A histidine in a loop marks the binding site on this target, a hydroxymyristoyl-ACP dehydratase from Actinomycetes. Nearby lie hydrophobic side chains, a helix bearing charged residues, and a strand whose backbone is open to hydrogen bonding.

Target sequence: MSTASPLGTALEPLRRDADGAVAAFTVDPADSVLLGHYPGFPVLPGVYLIEAADRTVKHWSEGGPAVRLTTVTRCQFLHPVYPSDRVVTEVTVTGADGDELVCQAQVRTGRGKVADVRLRYARETR

Starting minibinder: PSPEQIAEVLEDGPAAEEEESKAARTMTIKEMRDARGALEALFKKHKIPIPEEFLKRFEEFLDRNQ

Predicted starting complex, target first:
Amino acid sequence: MSTASPLGTALEPLRRDADGAVAAFTVDPADSVLLGHYPGFPVLPGVYLIEAADRTVKHWSEGGPAVRLTTVTRCQFLHPVYPSDRVVTEVTVTGADGDELVCQAQVRTGRGKVADVRLRYARETR
Amino acid sequence: PSPEQIAEVLEDGPAAEEEESKAARTMTIKEMRDARGALEALFKKHKIPIPEEFLKRFEEFLDRNQ
């Protein structure tokens, strides 16, 4: 059981069904990871949007076979994510085939869609 | 994709990646791990101290998926 998120906050599960899941988090304005190369304009690094998607897929998979991210097959960032933004990640499972899982993640804030991420997983067998 | 391109995706996010994102960036977990040096160089190029928490969380993410 994780008590600490690598994103600096716990994800809030919002929805989970057969085709996907939705989860949210709010960017802590005090998070030191915001210091990147924009010192006057802190933004969330892109890797954490990828991680939010990964954590949302893992939430979807709870109770089933464990899944391990192997490949980010597409990653498009459309808009910055700022301190205090509420970030909502919607994952759709687009392929589930034996030992593989393919997912599409759309990441949104109050300003609209901020990222599209496509993820491929290995599924572990028991 | 080169370690430098991967580092830019992982650190910069949306504004720096508009055209490069359309180039279908495929990144394996191994390639992201191998790009750690380029990521550190990117922080040094911008003359910003490497956030210790950034690298720690990056490694935890990679380790969870190895």
């Amino acid at each position: 059981m994780s008590t600490a998120s690598p994103l600096g906050t716990a994800l809030e599960p919002l929805r989970r069904d057969a085709d996907g899941a939705v989860a949210a988090f709010t960017v802590d304005p005090a998070d030191s990871v915001l210091l990147g190369h924009y010192p006057g304009f802190p933004v969330l690094p892109g890797v954490y949007l990828i991680e939010a998607a990964d954590r949302t897929v893992k939430h979807w998979s709870e109770g089933g076979p464990a899944v391990r991210l192997t490949t980010v097959t597409r990653c498009q960032f459309l808009h910055p994510v700022y301190p205090s933004d509420r970030v909502v990640t919607e994952v759709t499972v687009t392929g589930a085939d034996g030992d593989e899982l393919v997912c599409q993640a759309q990441v949104r804030t109050g300003r609209g869609k901020v990222a599209d991420v496509r993820l491929r997983y290995a599924r572990e067998t028991r | 994709p080169s370690p430098e391109q991967i580092a830019e995706v992982l650190e910069d996010g949306p504004a720096a990646e508009e055209e490069e994102s359309k180039a279908a960036r495929t990144m394996t977990i191994k390639e992201m791990r191998d790009a750690r040096g380029a990521l550190e160089a990117l922080f040094k190029k911008h003359k910003i101290p490497i956030p210790e928490e950034f690298l720690k969380r990056f490694e935890e993410f990679l380790d969870r998926n190895q």

The structures and binding outcomes here are all in silico predictions, not measurements, with designs judged by a model's interface score.

The binder's first helix reaches that histidine, target H37, as well as V47 and F77. Its short strand pairs with the target's at V72, and its third helix lies across target V33, Y48, E51 and D54. Each design is made from the baseline, the best design so far, and compared with it. Mutated residues belong to the binder, and the residues they touch belong to the target.

## Design 1: V9F

V9, in the first helix, rests against target F77. Replacing it with phenylalanine is expected to help. The ring keeps F77 and also reaches C75, probably covering more of the strand's hydrophobic face. V9F enters the baseline.

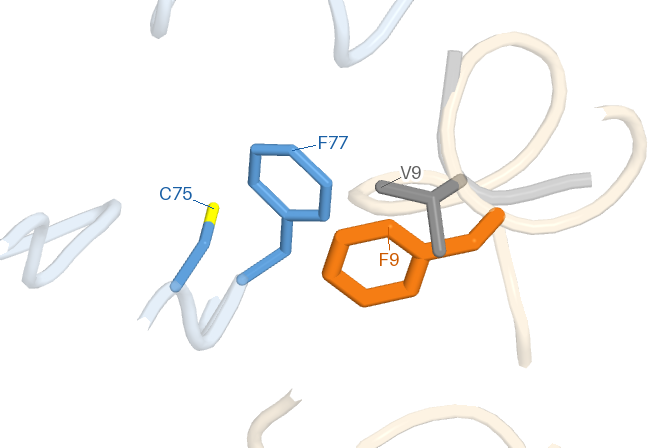
V9F beside C75 and F77, with the old side chain gray, the new one orange and target residues blue. Throughout, dashed lines are the polar contacts of just the one model drawn; the text counts only contacts that most of the models share.

## Design 2: M27F, F43Y, H46R, R57M

Strand residue M27 pairs with and touches target V72. In the second helix, F43 has no lasting contact and H46 leans on Y38. R57, in the third, hydrogen-bonds to the P6 backbone, touches P6, L7 and Y48, and forms a salt bridge with D31.

The combination is a large predicted gain and becomes the baseline. F27 extends to I50 and C75, M57 lies against Y48 and E51, and Y43 and R46 only graze the H37 loop. Better hydrophobic packing is a plausible cause, but this design cannot apportion the credit.

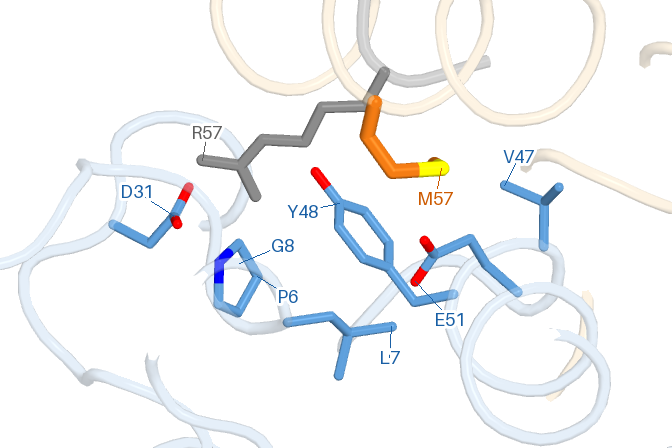
R57M with target P6, L7, D31, Y48 and E51.

## Design 3: R25Q

R25 pairs with target C75 through its backbone. With glutamine here, predicted binding is essentially unchanged. The backbone bond survives, which suggests that the side chain matters little. The baseline keeps R25.

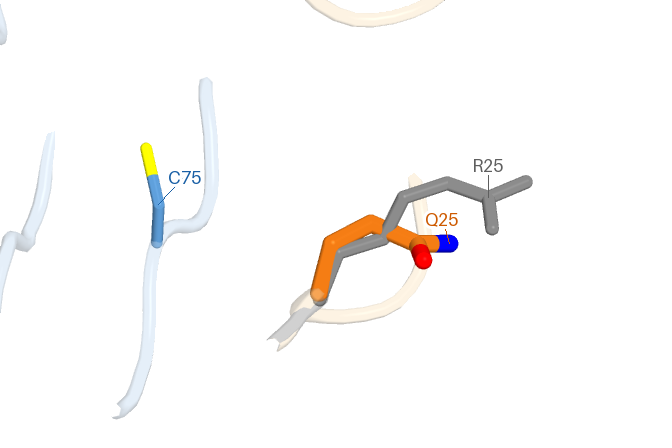
R25Q beside target C75.

## Design 4: T26S

The strand's T26 touches target T73 and hydrogen-bonds to its backbone. Serine is level with it by the score and is not adopted. It retains both interactions and adds a bond to the V72 backbone, so threonine's methyl group seems dispensable.

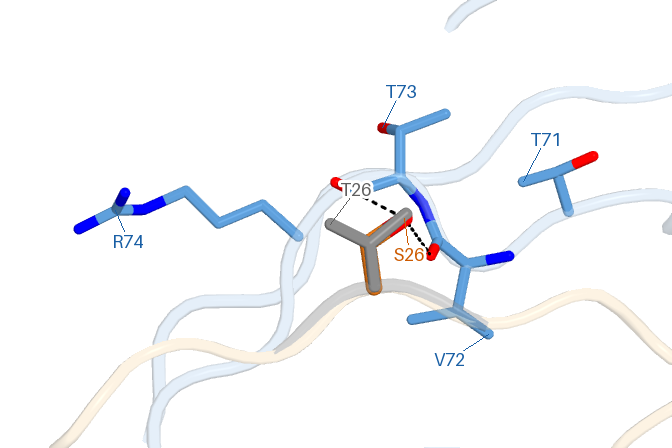
T26S along target T71 to R74.

## Design 5: A24P

A24, in the loop before the strand, lies against target R74. Proline brings neither a predicted gain nor a loss. It adds contact with Q76 while binder K22 loses L78, perhaps an even trade. Alanine stays.

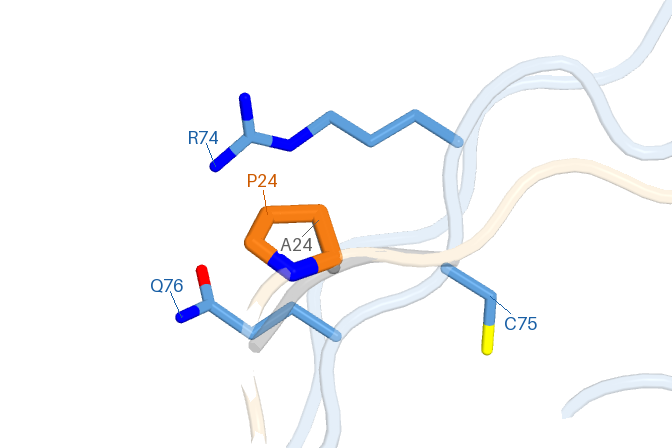
A24P near target R74, C75 and Q76.

## Design 6: D12F

In the baseline, the first helix's D12 hydrogen-bonds to target Y38. The phenylalanine variant is predicted to bind about equally well. Its ring settles against Y38, and this packing apparently makes up for the lost bond. D12 is retained.

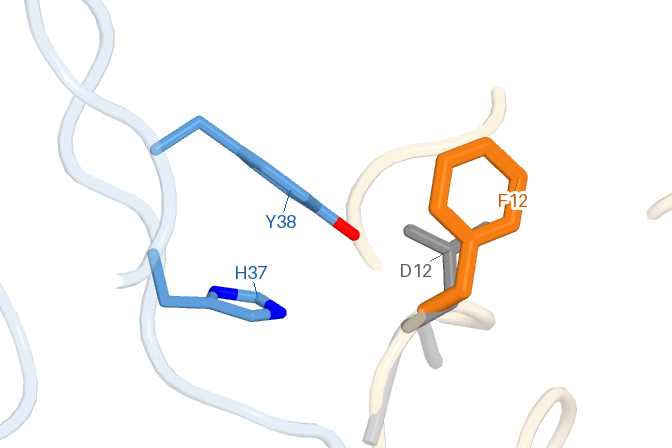
D12F next to target H37 and Y38.

## Design 7: D12F, M57R

D12F again removes the bond to target Y38, while M57R replaces the methionine lying on Y48 and E51. The pair is predicted to bind more weakly and is dropped. F12 touches Y38 as before, and R57 reaches P6 and Y48 but loses E51. Since D12F alone is neutral, arginine is the likelier cause.

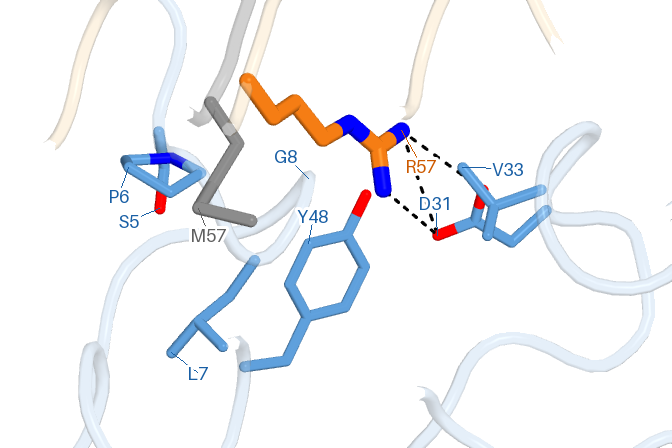
M57R among target P6, D31, V33 and Y48.

## Design 8: K22R

Loop residue K22 touches target L78 and bonds to its backbone, while its own backbone bonds to Q76. Arginine leaves predicted binding where it was. Only the Q76 bond remains, implying that the L78 contacts contribute little. The baseline stands.

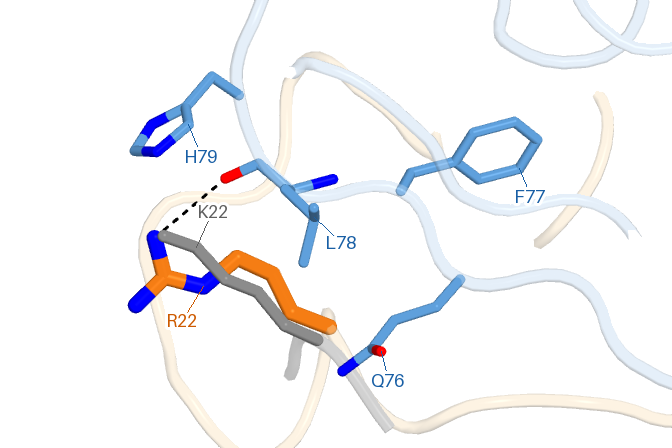
K22R beside target Q76 to H79.

## Design 9: E11A

E11, in the first helix, lies against target H37 and hydrogen-bonds to it through both side chain and backbone. Trimming it to alanine is predicted to give tighter binding, and the mutation is carried forward.

A11 keeps the backbone bond and gains another with G46, while binder Y43 now touches and hydrogen-bonds to H37. The small side chain may let the helix seat better and leave room for the tyrosine.

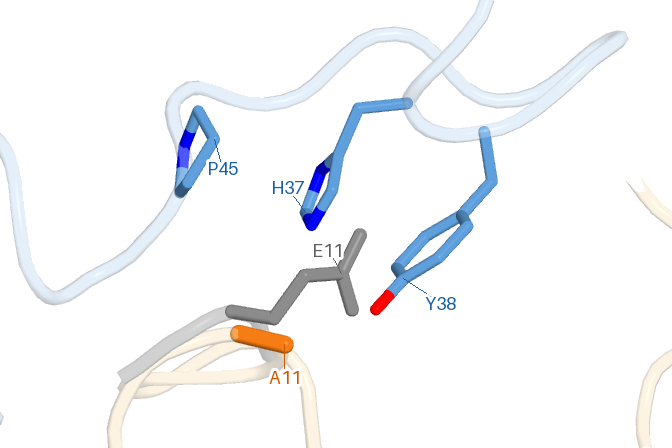
E11A with target H37, Y38 and P45.

## Design 10: A11W, R25L, F27M, R46E

A11 makes backbone bonds with target H37 and G46, and R25 with C75. F27 covers I50, V72 and C75, and R46 now hydrogen-bonds to Y38. Changing them together is expected to hurt, so the baseline holds.

W11 spreads over V33, H37 and P45, but the G46 bond goes, as does binder Y43's hold on H37. L25 still pairs with C75, M27 touches only V72, and E46 scarcely meets Y38. Crowding near H37 and thinner packing on the strand are both possible causes.

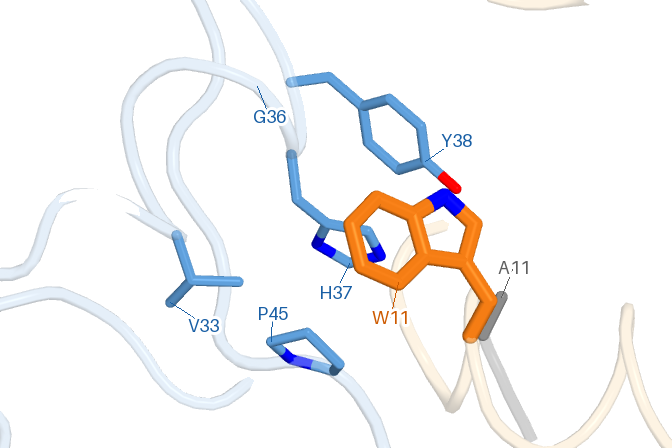
A11W among target V33, G36, H37, Y38 and P45.

## Design 11: P51W, F54T

Loop residue P51 sits on target V33 and G36, and the third helix's F54 spans H37, P45, V47 and Y48. This design is inferior by the score and is set aside. W51 finds no lasting partner, while T54 keeps only Y48, adding a hydrogen bond to it. Lost packing may be responsible, though neither mutation is isolated.

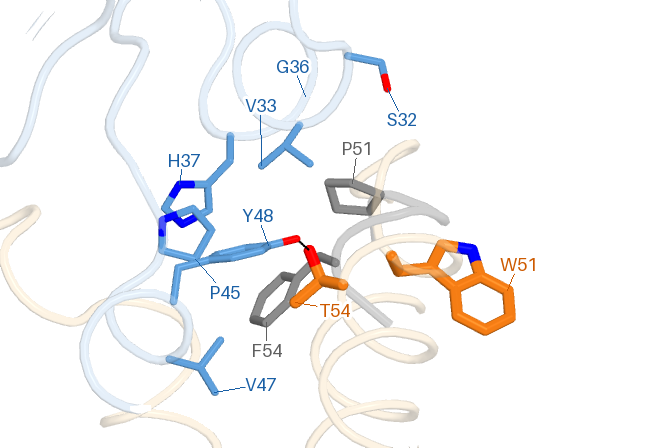
F54T and P51W near target V33, G36, H37, P45, V47 and Y48.

## Design 12: F27H

F27 lies on the hydrophobic patch of target I50, V72 and C75. Histidine in its place is predicted to bind far worse and is not kept. The backbone still pairs with V72, but the side-chain packing disappears. A smaller, more polar ring probably suits this patch poorly.

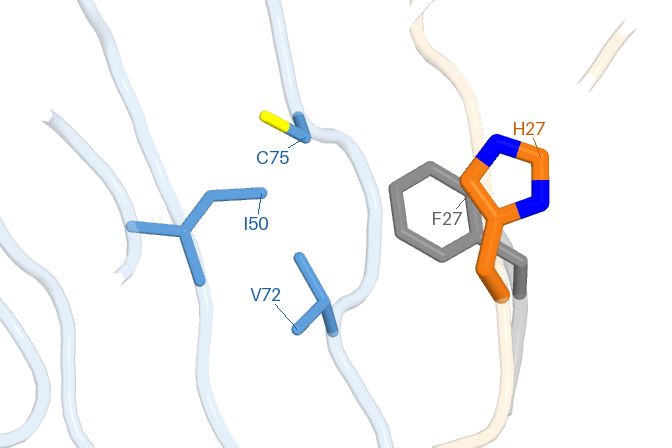
F27H facing target I50, V72 and C75.

## Design 13: L10V, P14I, Y43M, R46P

L10 touches target V47 and forms backbone bonds with G46 and V47. Loop residue P14 nestles against F77 through P80, Y43 engages H37 and Y38, and R46 bonds to Y38. The result is a large predicted loss, and the baseline is unchanged.

V10 preserves leucine's contacts, but I14 shifts to Y38, F41 and V43. M43 merely touches H37, and P46 loses the target. The displaced loop, the missing hydrogen bonds or a proline straining the second helix could each contribute.

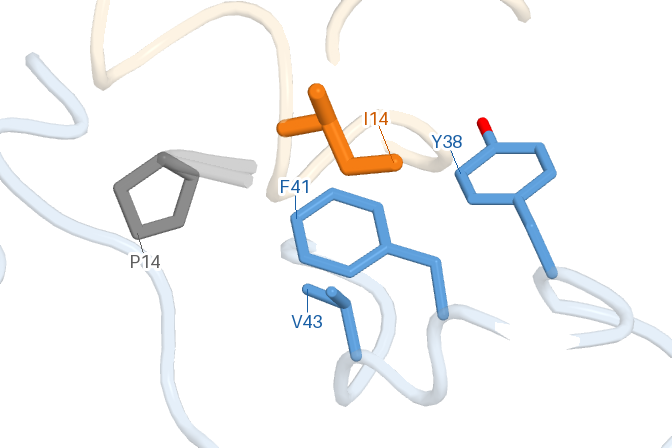
P14I with target Y38, F41 and V43, the old binder laid onto the new pose.

## Design 14: F9I

F9 bridges target C75 and F77. The isoleucine variant is predicted to bind more weakly, so phenylalanine stays. Like the original valine, I9 reaches only F77. Both results suggest that this position needs enough length to cover C75 too.

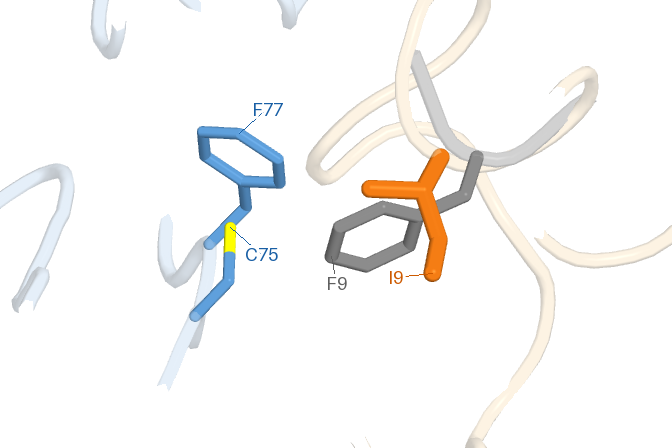
F9I beside target C75 and F77.

## Design 15: M57R

M57 rests on target Y48 and E51. Restoring arginine, this time alone, is expected to hurt. R57 touches P6 and Y48 and regains the D31 salt bridge, yet loses E51. The bridge may not repay the cost of partly burying a charge. Methionine remains, and probably supplies some of the gain in design 2.

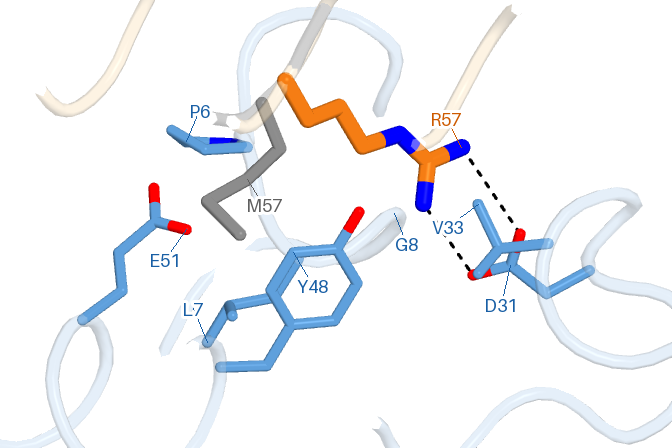
M57R with target P6, D31, Y48 and E51.

## Design 16: P14A, A15L

P14 lies against target F77 through P80, while its loop neighbor A15 only brushes V43 and P80. The double mutation is superior by the score and becomes the baseline. A14 keeps all of proline's partners, and L15 settles among Y38, F41, V43 and P80. Filling this hydrophobic patch is the likely benefit, although neither mutation is tested alone.

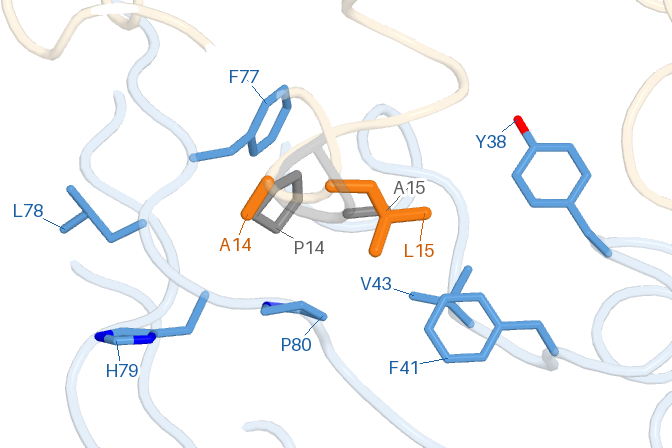
P14A and A15L with target Y38, F41, V43 and F77 to P80.

## Design 17: F27A, N65D

F27 covers target I50, V72 and C75. Near the binder's end, N65 hydrogen-bonds to D54, K58 and the backbone of L69, which it also touches. The variant is predicted to bind far worse and is discarded.

No reliable pose emerges, so its contacts are unknown. Losing the ring would fit the F27H result, and an aspartate near target D54 could add repulsion.

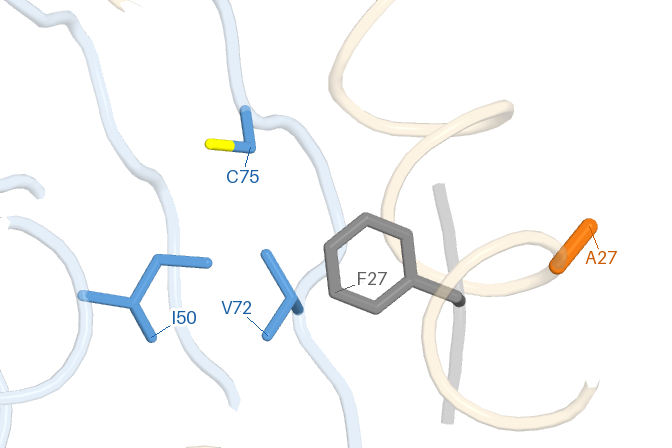
F27A near target I50, V72 and C75, the variant laid onto the earlier design's pose.

## Design 18: F54V

F54 now touches target V33, H37, P45, V47 and Y48. Valine makes no real difference to predicted binding and is not adopted. It retains only V33, while binder E53 gains a backbone bond to Y48 and M57 reaches V47. These neighbors may compensate. The ring appears dispensable, so its removal alone may not explain design 11.

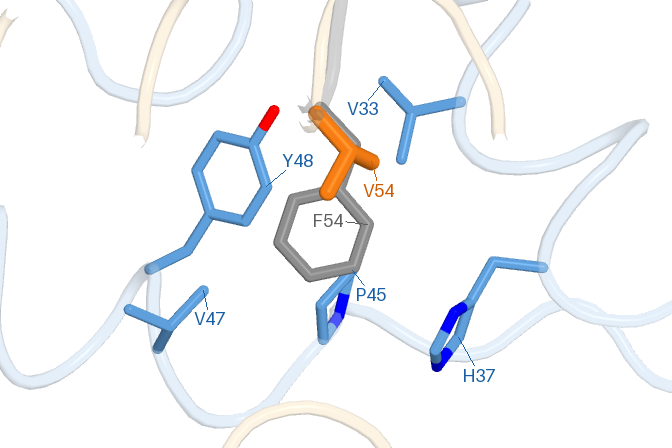
F54V among target V33, H37, P45, V47 and Y48.

## Design 19: A14Q, I29W, M32W, M57P

A14 sits against target F77 through P80. In the second helix, I29 touches L69 and T70 and pairs with the T70 backbone, while M32 grazes V47 and V72. M57 lies on Y48 and E51.

Together these mutations bring a large predicted loss and are not kept. The model cannot place the binder with confidence, so contacts offer no explanation. The larger side chains may crowd the interface, and proline may disrupt the third helix.

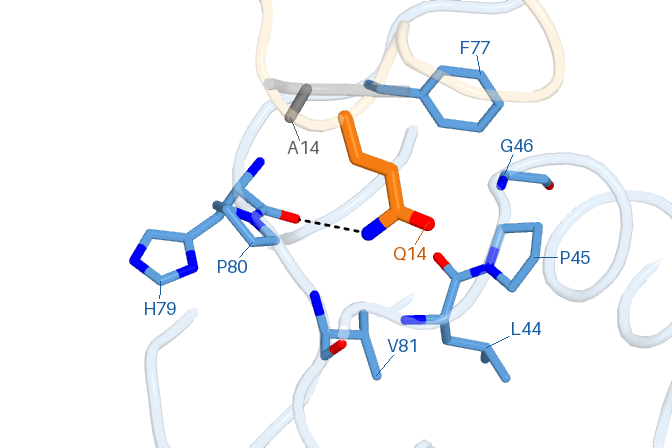
A14Q near target P45, G46, F77, H79 and P80.

## What the predictions favor

Design 16 is the best overall, with a confidently modelled interface and far better predicted binding than the start. It carries V9F, E11A, P14A, A15L, M27F, F43Y, H46R and R57M.

Final sequence: PSPEQIAEFLADGALAEEEESKAARTFTIKEMRDARGALEALYKKRKIPIPEEFLKMFEEFLDRNQ

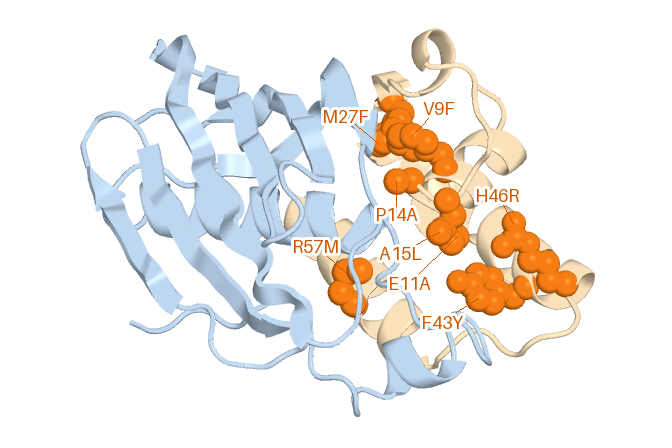
The final complex, with the target pale blue, the binder pale orange and side chains that differ from the start as orange spheres.

The predictions favor hydrophobic side chains set on a frame of backbone hydrogen bonds, made by binder positions 10, 11, 25, 27 and 29. Phenylalanine suits position 27, against target I50, V72 and C75, and position 9, across C75 and F77. Methionine at 57 is preferred to arginine, despite arginine's possible salt bridge.

Around the target's H37 loop, alanine is favored at binder position 11, accompanied by hydrogen bonds from Y43 and R46. Alanine at 14 with leucine at 15 suits the surface from target Y38 to P80. Binder R64 and N65 meet the target's charged helix, though neither is tested alone. Positions 12, 22, 24, 25, 26 and 54 each tolerate the single substitution tried.

The clearest things to avoid are a small or polar side chain at 27, a short branched one at 9, and arginine at 57. Bulk at 11 or 14 and prolines within helices are also suspect, but that evidence comes only from combined mutations.